Engineer: The binder covers a short helix and neighboring loops on a DUF192 domain-containing protein from Candidatus Pacearchaeota archaeon, a surface mixing hydrophobic and charged side chains.

The target is: MVIFKFRHKSAEFSLNVFECKTILQKASGLMFRRKSGSLLFHFKKYTREPIHSFFCVPFLAIWFCDEKIVDFRYVKPWQLSVRSRKKFNKLLEIPNTDEKFAFFLDKFRKI

The starting design, a 74-residue helical minibinder, is: SIEDFAERMREPARAGAKANPKFGRKVLSAFRYFASSIKRYYEENKDEVDEEEEEDLEYLLSVLKELIQELARQ

Modelled complex:
Amino acid sequence: MVIFKFRHKSAEFSLNVFECKTILQKASGLMFRRKSGSLLFHFKKYTREPIHSFFCVPFLAIWFCDEKIVDFRYVKPWQLSVRSRKKFNKLLEIPNTDEKFAFFLDKFRKI
Amino acid sequence: SIEDFAERMREPARAGAKANPKFGRKVLSAFRYFASSIKRYYEENKDEVDEEEEEDLEYLLSVLKELIQELARQ
């Protein structure tokens, strides 16, 4: 696990993440994981590929284009196609089983 | 492992086939979408997918095809 640092609204945040590198790790994501920490996905190309939450606990998705957050969503289980509004090359998934979930959910809520 | 992940997929397929048509349709939809997402990933990244990764993706797709066919017969 590594520490991932990012900014939002002039505040800096840090979070321990597991970097998903292998194809199995990227394809499976949070699927079938009853207790998981946060996952960070890197994509070599900018994409708008949707994500799904089949067999996943609820999680906060945060999409990045390089250093900049371009979208974020609270994702319920069993969602078919969840899309970022803009292209991204990084995705952070913070599951509700991560001890920092409540903190980030509070910071990334729509008012 | 990929074999362990495939086995985890088989469990909801069996449950959907046995007991609950509503759950079975839900699993069927999830597997169809998952197979589509794997295919899109491969097509968009095929120049960067190595031989081992290609074999893993093909294995996952073959398992999904089997489970989808099994659930669709319900």
């Amino acid at each position: 696990m590594v520490i991932f640092k990012f900014r939002h609204k002039s505040a800096e945040f840090s979070l321990n993440v597991f970097e998903c590198k292998t194809i199995l790790q990227k394809a499976s994501g949070l699927m079938f994981r009853r207790k998981s920490g946060s996952l960070l996905f890197h994509f070599k190309k900018y994409t708008r590929e949707p994500i799904h939450s089949f067999f996943c606990v609820p999680f906060l998705a945060i999409w990045f284009c390089d250093e900049k957050i371009v979208d974020f969503r609270y994702v319920k289980p069993w969602q078919l196609s969840v899309r970022s509004r803009k292209k991204f090359n990084k995705l952070l998934e913070i599951p509700n089983t991560d001890e920092k979930f409540a903190f980030f959910l509070d910071k990334f809520r729509k008012i | 492992s990929i074999e362990d992940f495939a086995e985890r997929m088989r469990e909801p397929a069996r449950a959907g086939a046995k007991a609950n048509p509503k759950f079975g349709r839900k699993v069927l939809s999830a597997f169809r979408y998952f197979a589509s997402s794997i295919k899109r990933y491969y097509e968009e990244n095929k120049d960067e997918v190595d031989e081992e990764e290609e074999e893993d993706l093909e294995y996952l797709l073959s398992v999904l095809k089997e489970l989808i066919q099994e659930l669709a017969r319900q």

Analyst: Every structure and every effect on binding here comes from computation rather than measurement. Each trial is compared with the baseline, the best design so far.

Engineer: Binder D47, in helix 2, has no lasting target contact. Does D47->G raise, lower or preserve binding?

Analyst: It preserves predicted binding. Glycine makes no contact either, and additions elsewhere, including a salt bridge from binder E48 to target K44, bring no clear benefit. D47 stays.

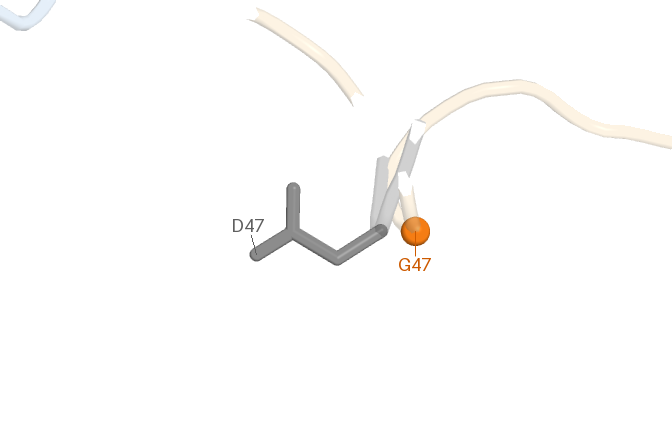
D47->G, old side chain gray and new orange, with no target residue (blue in close-ups) near enough to draw. Throughout, dashed lines are the polar contacts of just the one model drawn; a bond that most other predictions lack is treated as absent in the text.

Engineer: If we swap in D47->E instead, does the binder hold on differently?

Analyst: Not in the prediction, so the baseline stands. Glutamate also finds no steady partner, suggesting this position contributes little.

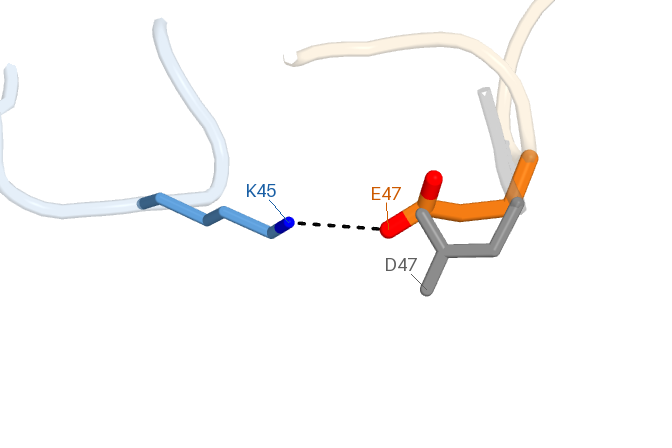
D47->E with target K45.

Engineer: Binder K26, in helix 2, lies against target W78. Would K26->M hold more firmly?

Analyst: No, the modelled hold is about as firm, and lysine stays. Methionine meets the same ring, probably offering what lysine's carbon chain already supplies.

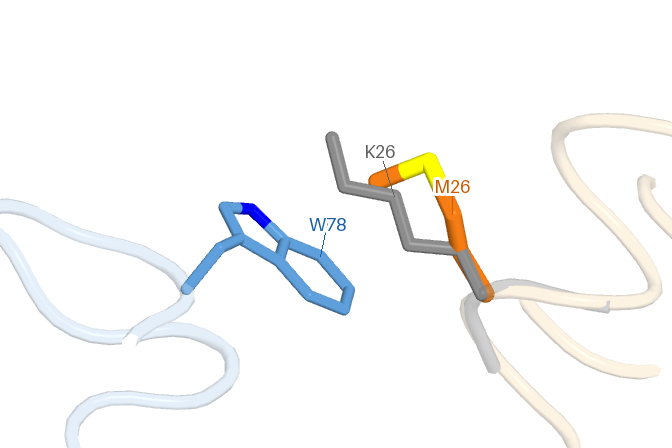
Binder K26->M with target W78.

Engineer: Binder S37, in helix 2, lacks a steady contact. Is S37->D better, worse or a tie?

Analyst: Better, by prediction, and it enters the baseline. Aspartate hydrogen-bonds to target H52. That new polar pairing may explain the gain, though several contacts shift elsewhere too.

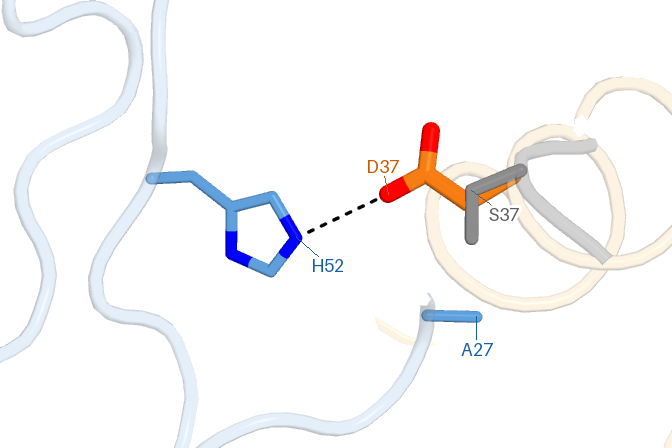
S37->D with target A27 and H52.

Engineer: Binder R8, in helix 1, hydrogen-bonds to the backbone of target F32, near the similarly charged target R33. What does R8->V do to binding?

Analyst: Predicted binding is preserved, and arginine stays. Valine rests against target F32, perhaps offsetting the lost hydrogen bond through nonpolar contact and less repulsion.

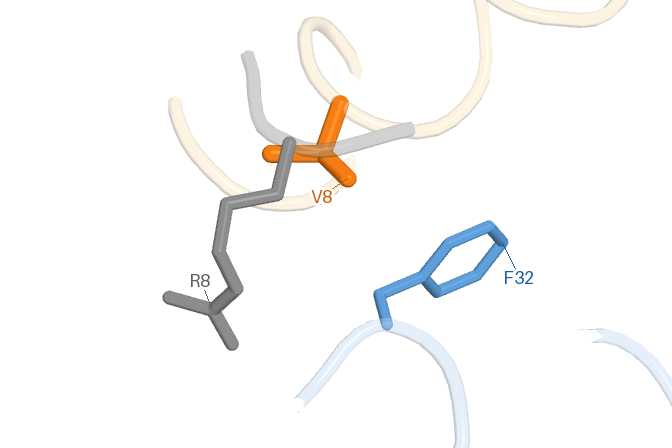
R8->V with target F32.

Engineer: Binder Y41, in helix 2, touches target I23, K26 and A27. Does Y41->V change the hold?

Analyst: Yes, it is predicted to hold better, and we carry it forward. Valine keeps those partners, while binder N45 now touches target I23 and hydrogen-bonds to target K26. The smaller side chain plausibly lets its neighbors settle closer.

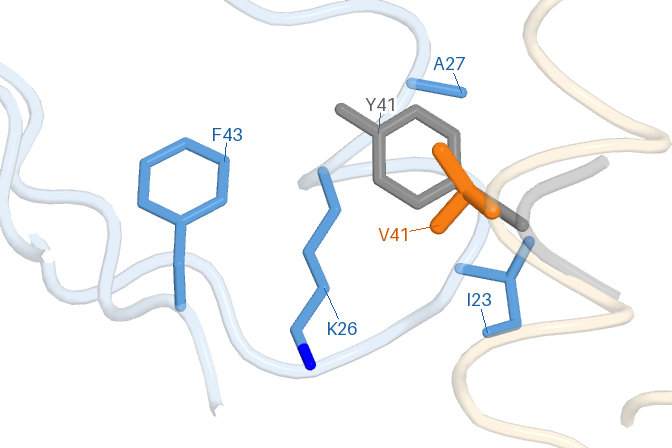
Y41->V with target I23, K26, A27 and F43.

Engineer: Binder F34, in helix 2, sits among target A27, S28, M31 and F32. Would F34->E grip more firmly?

Analyst: No, the predicted grip is far weaker, so phenylalanine stays. No reliable bound arrangement emerges, leaving glutamate's contacts unknown. Burying a charge in this mostly nonpolar patch is probably costly.

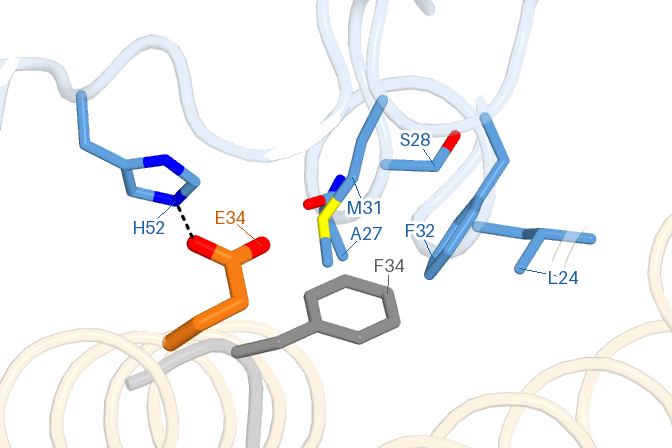
F34->E with target L24, A27, S28, M31, F32 and H52.

Engineer: Binder V49, in a loop, touches target I23. How would you tag V49->M: better, worse or tie?

Analyst: Far worse in the prediction, so valine stays. Methionine still reaches target I23, but binder F34 loses target A27 and S28, and binder A30 loses target W78. The longer side chain may nudge helix 2 out of place.

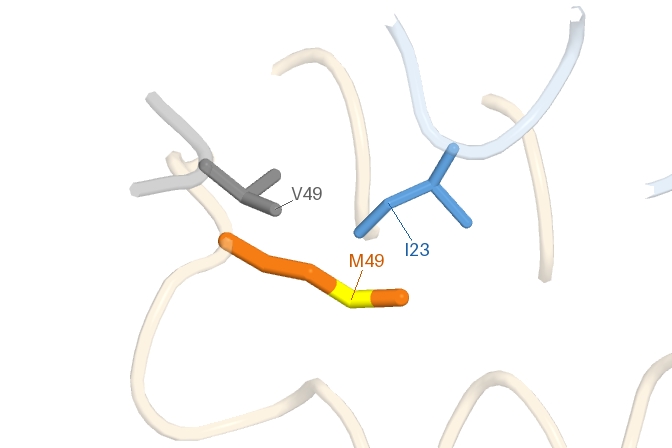
V49->M with target I23.

Engineer: Binder F5, in helix 1, covers target L24, S28 and F32. Does F5->W raise, lower or preserve binding?

Analyst: It preserves computed binding, and the baseline stands. Tryptophan covers the same residues, so either aromatic ring seems sufficient.

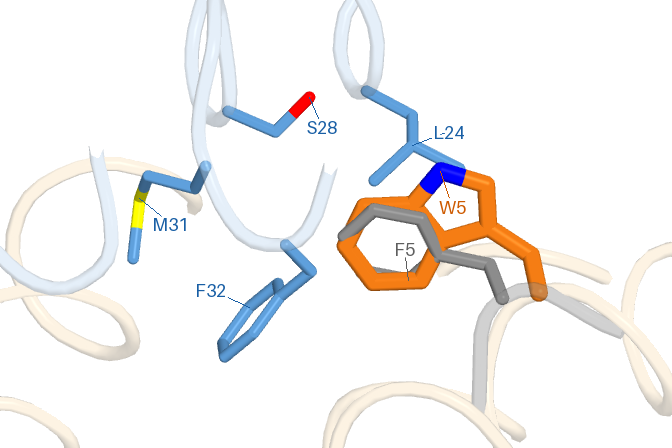
F5->W with target L24, S28, M31 and F32.

Engineer: Binder E11, in helix 1, forms a salt bridge with target R34. Is the hold any different with E11->Q?

Analyst: Not really, as modelled, and glutamate stays. Glutamine loses the bridge without a replacement. The pair apparently adds little, perhaps because water competes for both charges.

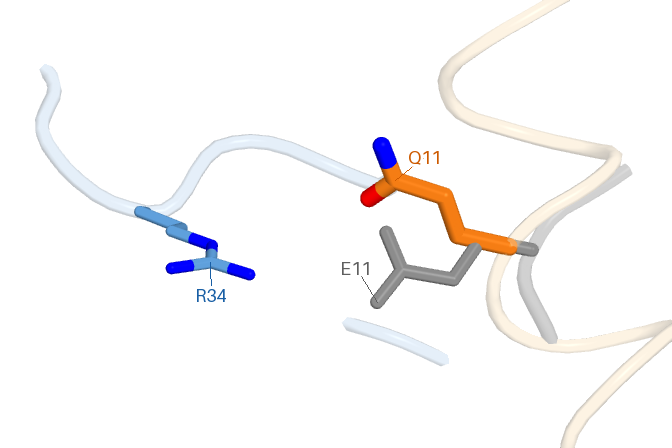
E11->Q with target R34.

Engineer: Binder D37 hydrogen-bonds to target H52. Would D37->W give a firmer hold?

Analyst: No, a far weaker one is predicted, so aspartate stays. Tryptophan meets target A27 and E49 but loses the hydrogen bond, and several nonpolar contacts elsewhere disappear. Serine also lacks that bond, so bulk probably contributes to a loss this large.

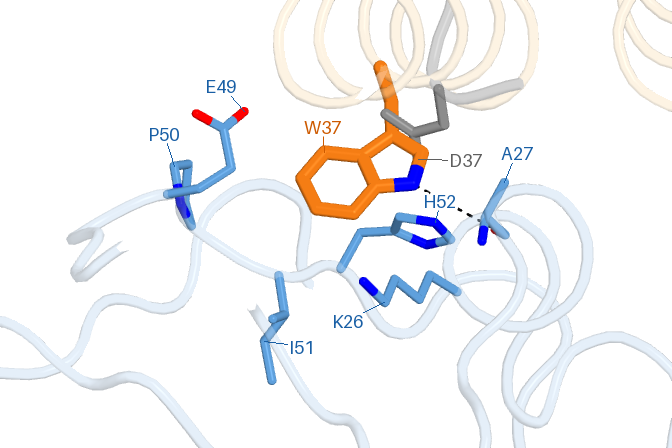
D37->W with target K26, A27, E49, P50, I51 and H52.

Engineer: Back to binder R8 and its bond to the backbone of target F32. Is R8->Q better, worse or a tie?

Analyst: A computed tie, leaving the baseline unchanged. Glutamine keeps the bond and lies against that residue, suggesting the positive charge is dispensable.

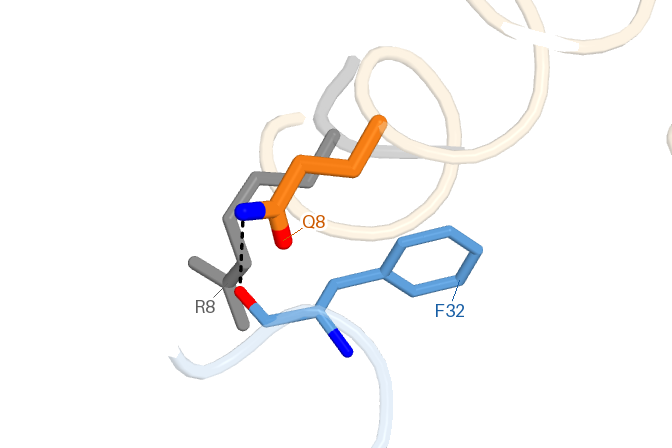
R8->Q with target F32.

Engineer: Binder L60, in helix 3, only grazes target L24. Does binding rise, fall or stay level with L60->I?

Analyst: Predicted binding rises, and the mutation joins the baseline. Isoleucine makes fuller contact with target L24. It branches nearer the backbone than leucine, which likely fits the same nonpolar bulk better here.

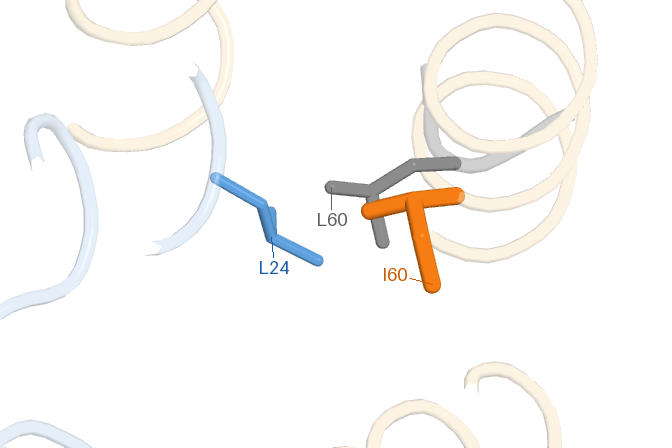
L60->I with target L24.

Engineer: Binder L57, in helix 3, contacts target I23 and L24. If we swap in L57->V, does the hold change?

Analyst: The expected hold is much the same, and leucine stays. Valine keeps only target I23, while target L24 loses binder F5 but gains binder I38, which may compensate.

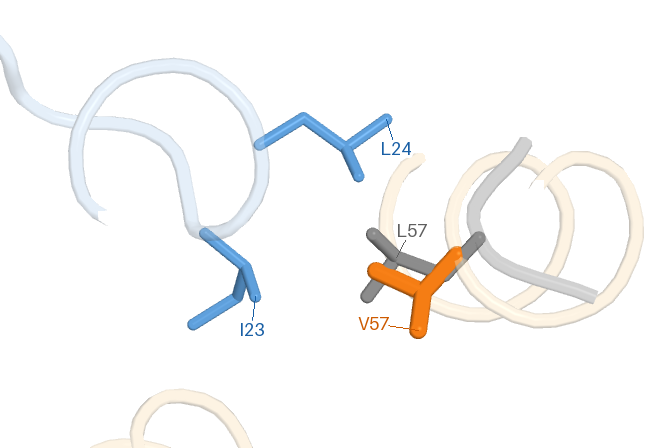
L57->V with target I23 and L24.

Engineer: Binder Y42, in helix 2, just brushes target I23. Would Y42->R bind more firmly?

Analyst: No, about as firmly by prediction, so tyrosine stays. Arginine's contact is equally marginal, probably too small for its chemistry to matter.

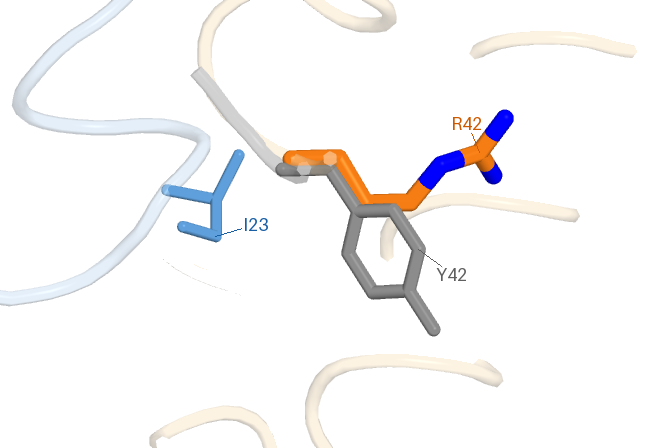
Y42->R with target I23.

Engineer: Binder R8 touches target F32 and bonds to its backbone, close to target R33. Which tag fits R8->A: better, worse or tie?

Analyst: A predicted tie, and arginine stays. Alanine hardly reaches target F32. With valine and glutamine also tying, neither the hydrogen bond nor the nearby repulsion appears decisive.

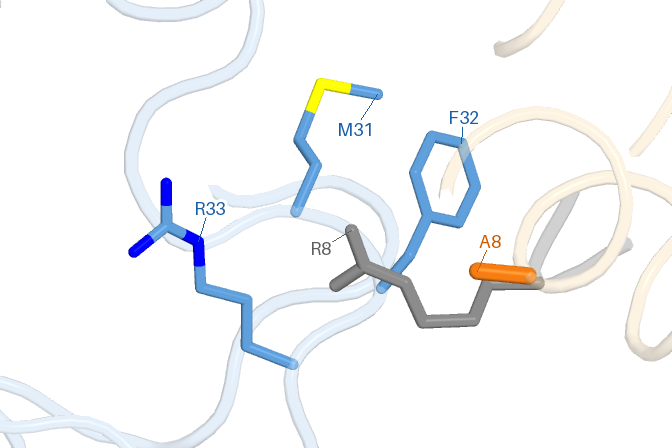
R8->A with target M31, F32 and R33.

Engineer: Which design is best overall?

Analyst: The one carrying S37->D, Y41->V and L60->I. Its predicted binding is far better than the starting design's, and its interface is modelled with confidence.

Its sequence is: SIEDFAERMREPARAGAKANPKFGRKVLSAFRYFASDIKRVYEENKDEVDEEEEEDLEYILSVLKELIQELARQ

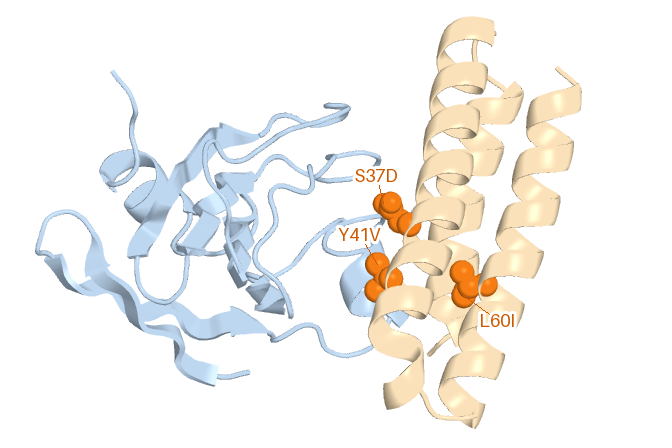
The final complex, with the target pale blue, the binder pale orange and side chains that differ from the start as orange spheres.

Engineer: What does this target want from a binder?

Analyst: The predictions favor closely fitted nonpolar side chains around the target's helix. On the binder, that means phenylalanine at 34 against target A27, S28, M31 and F32, compact valines at 41 and 49 against target I23, and isoleucine at 60 against target L24. They also favor a small hydrogen-bonding partner for target H52, supplied by binder D37. Binder A30, F31 and Y33 together cover target F54, F55, W78 and L80, though no mutation tests them.

Binder positions 5, 8, 11, 26, 42, 47 and 57 tolerate the substitutions tried, without clear gain. The predictions argue against a negative charge at binder position 34, a bulky ring at 37 and a longer side chain such as methionine at 49.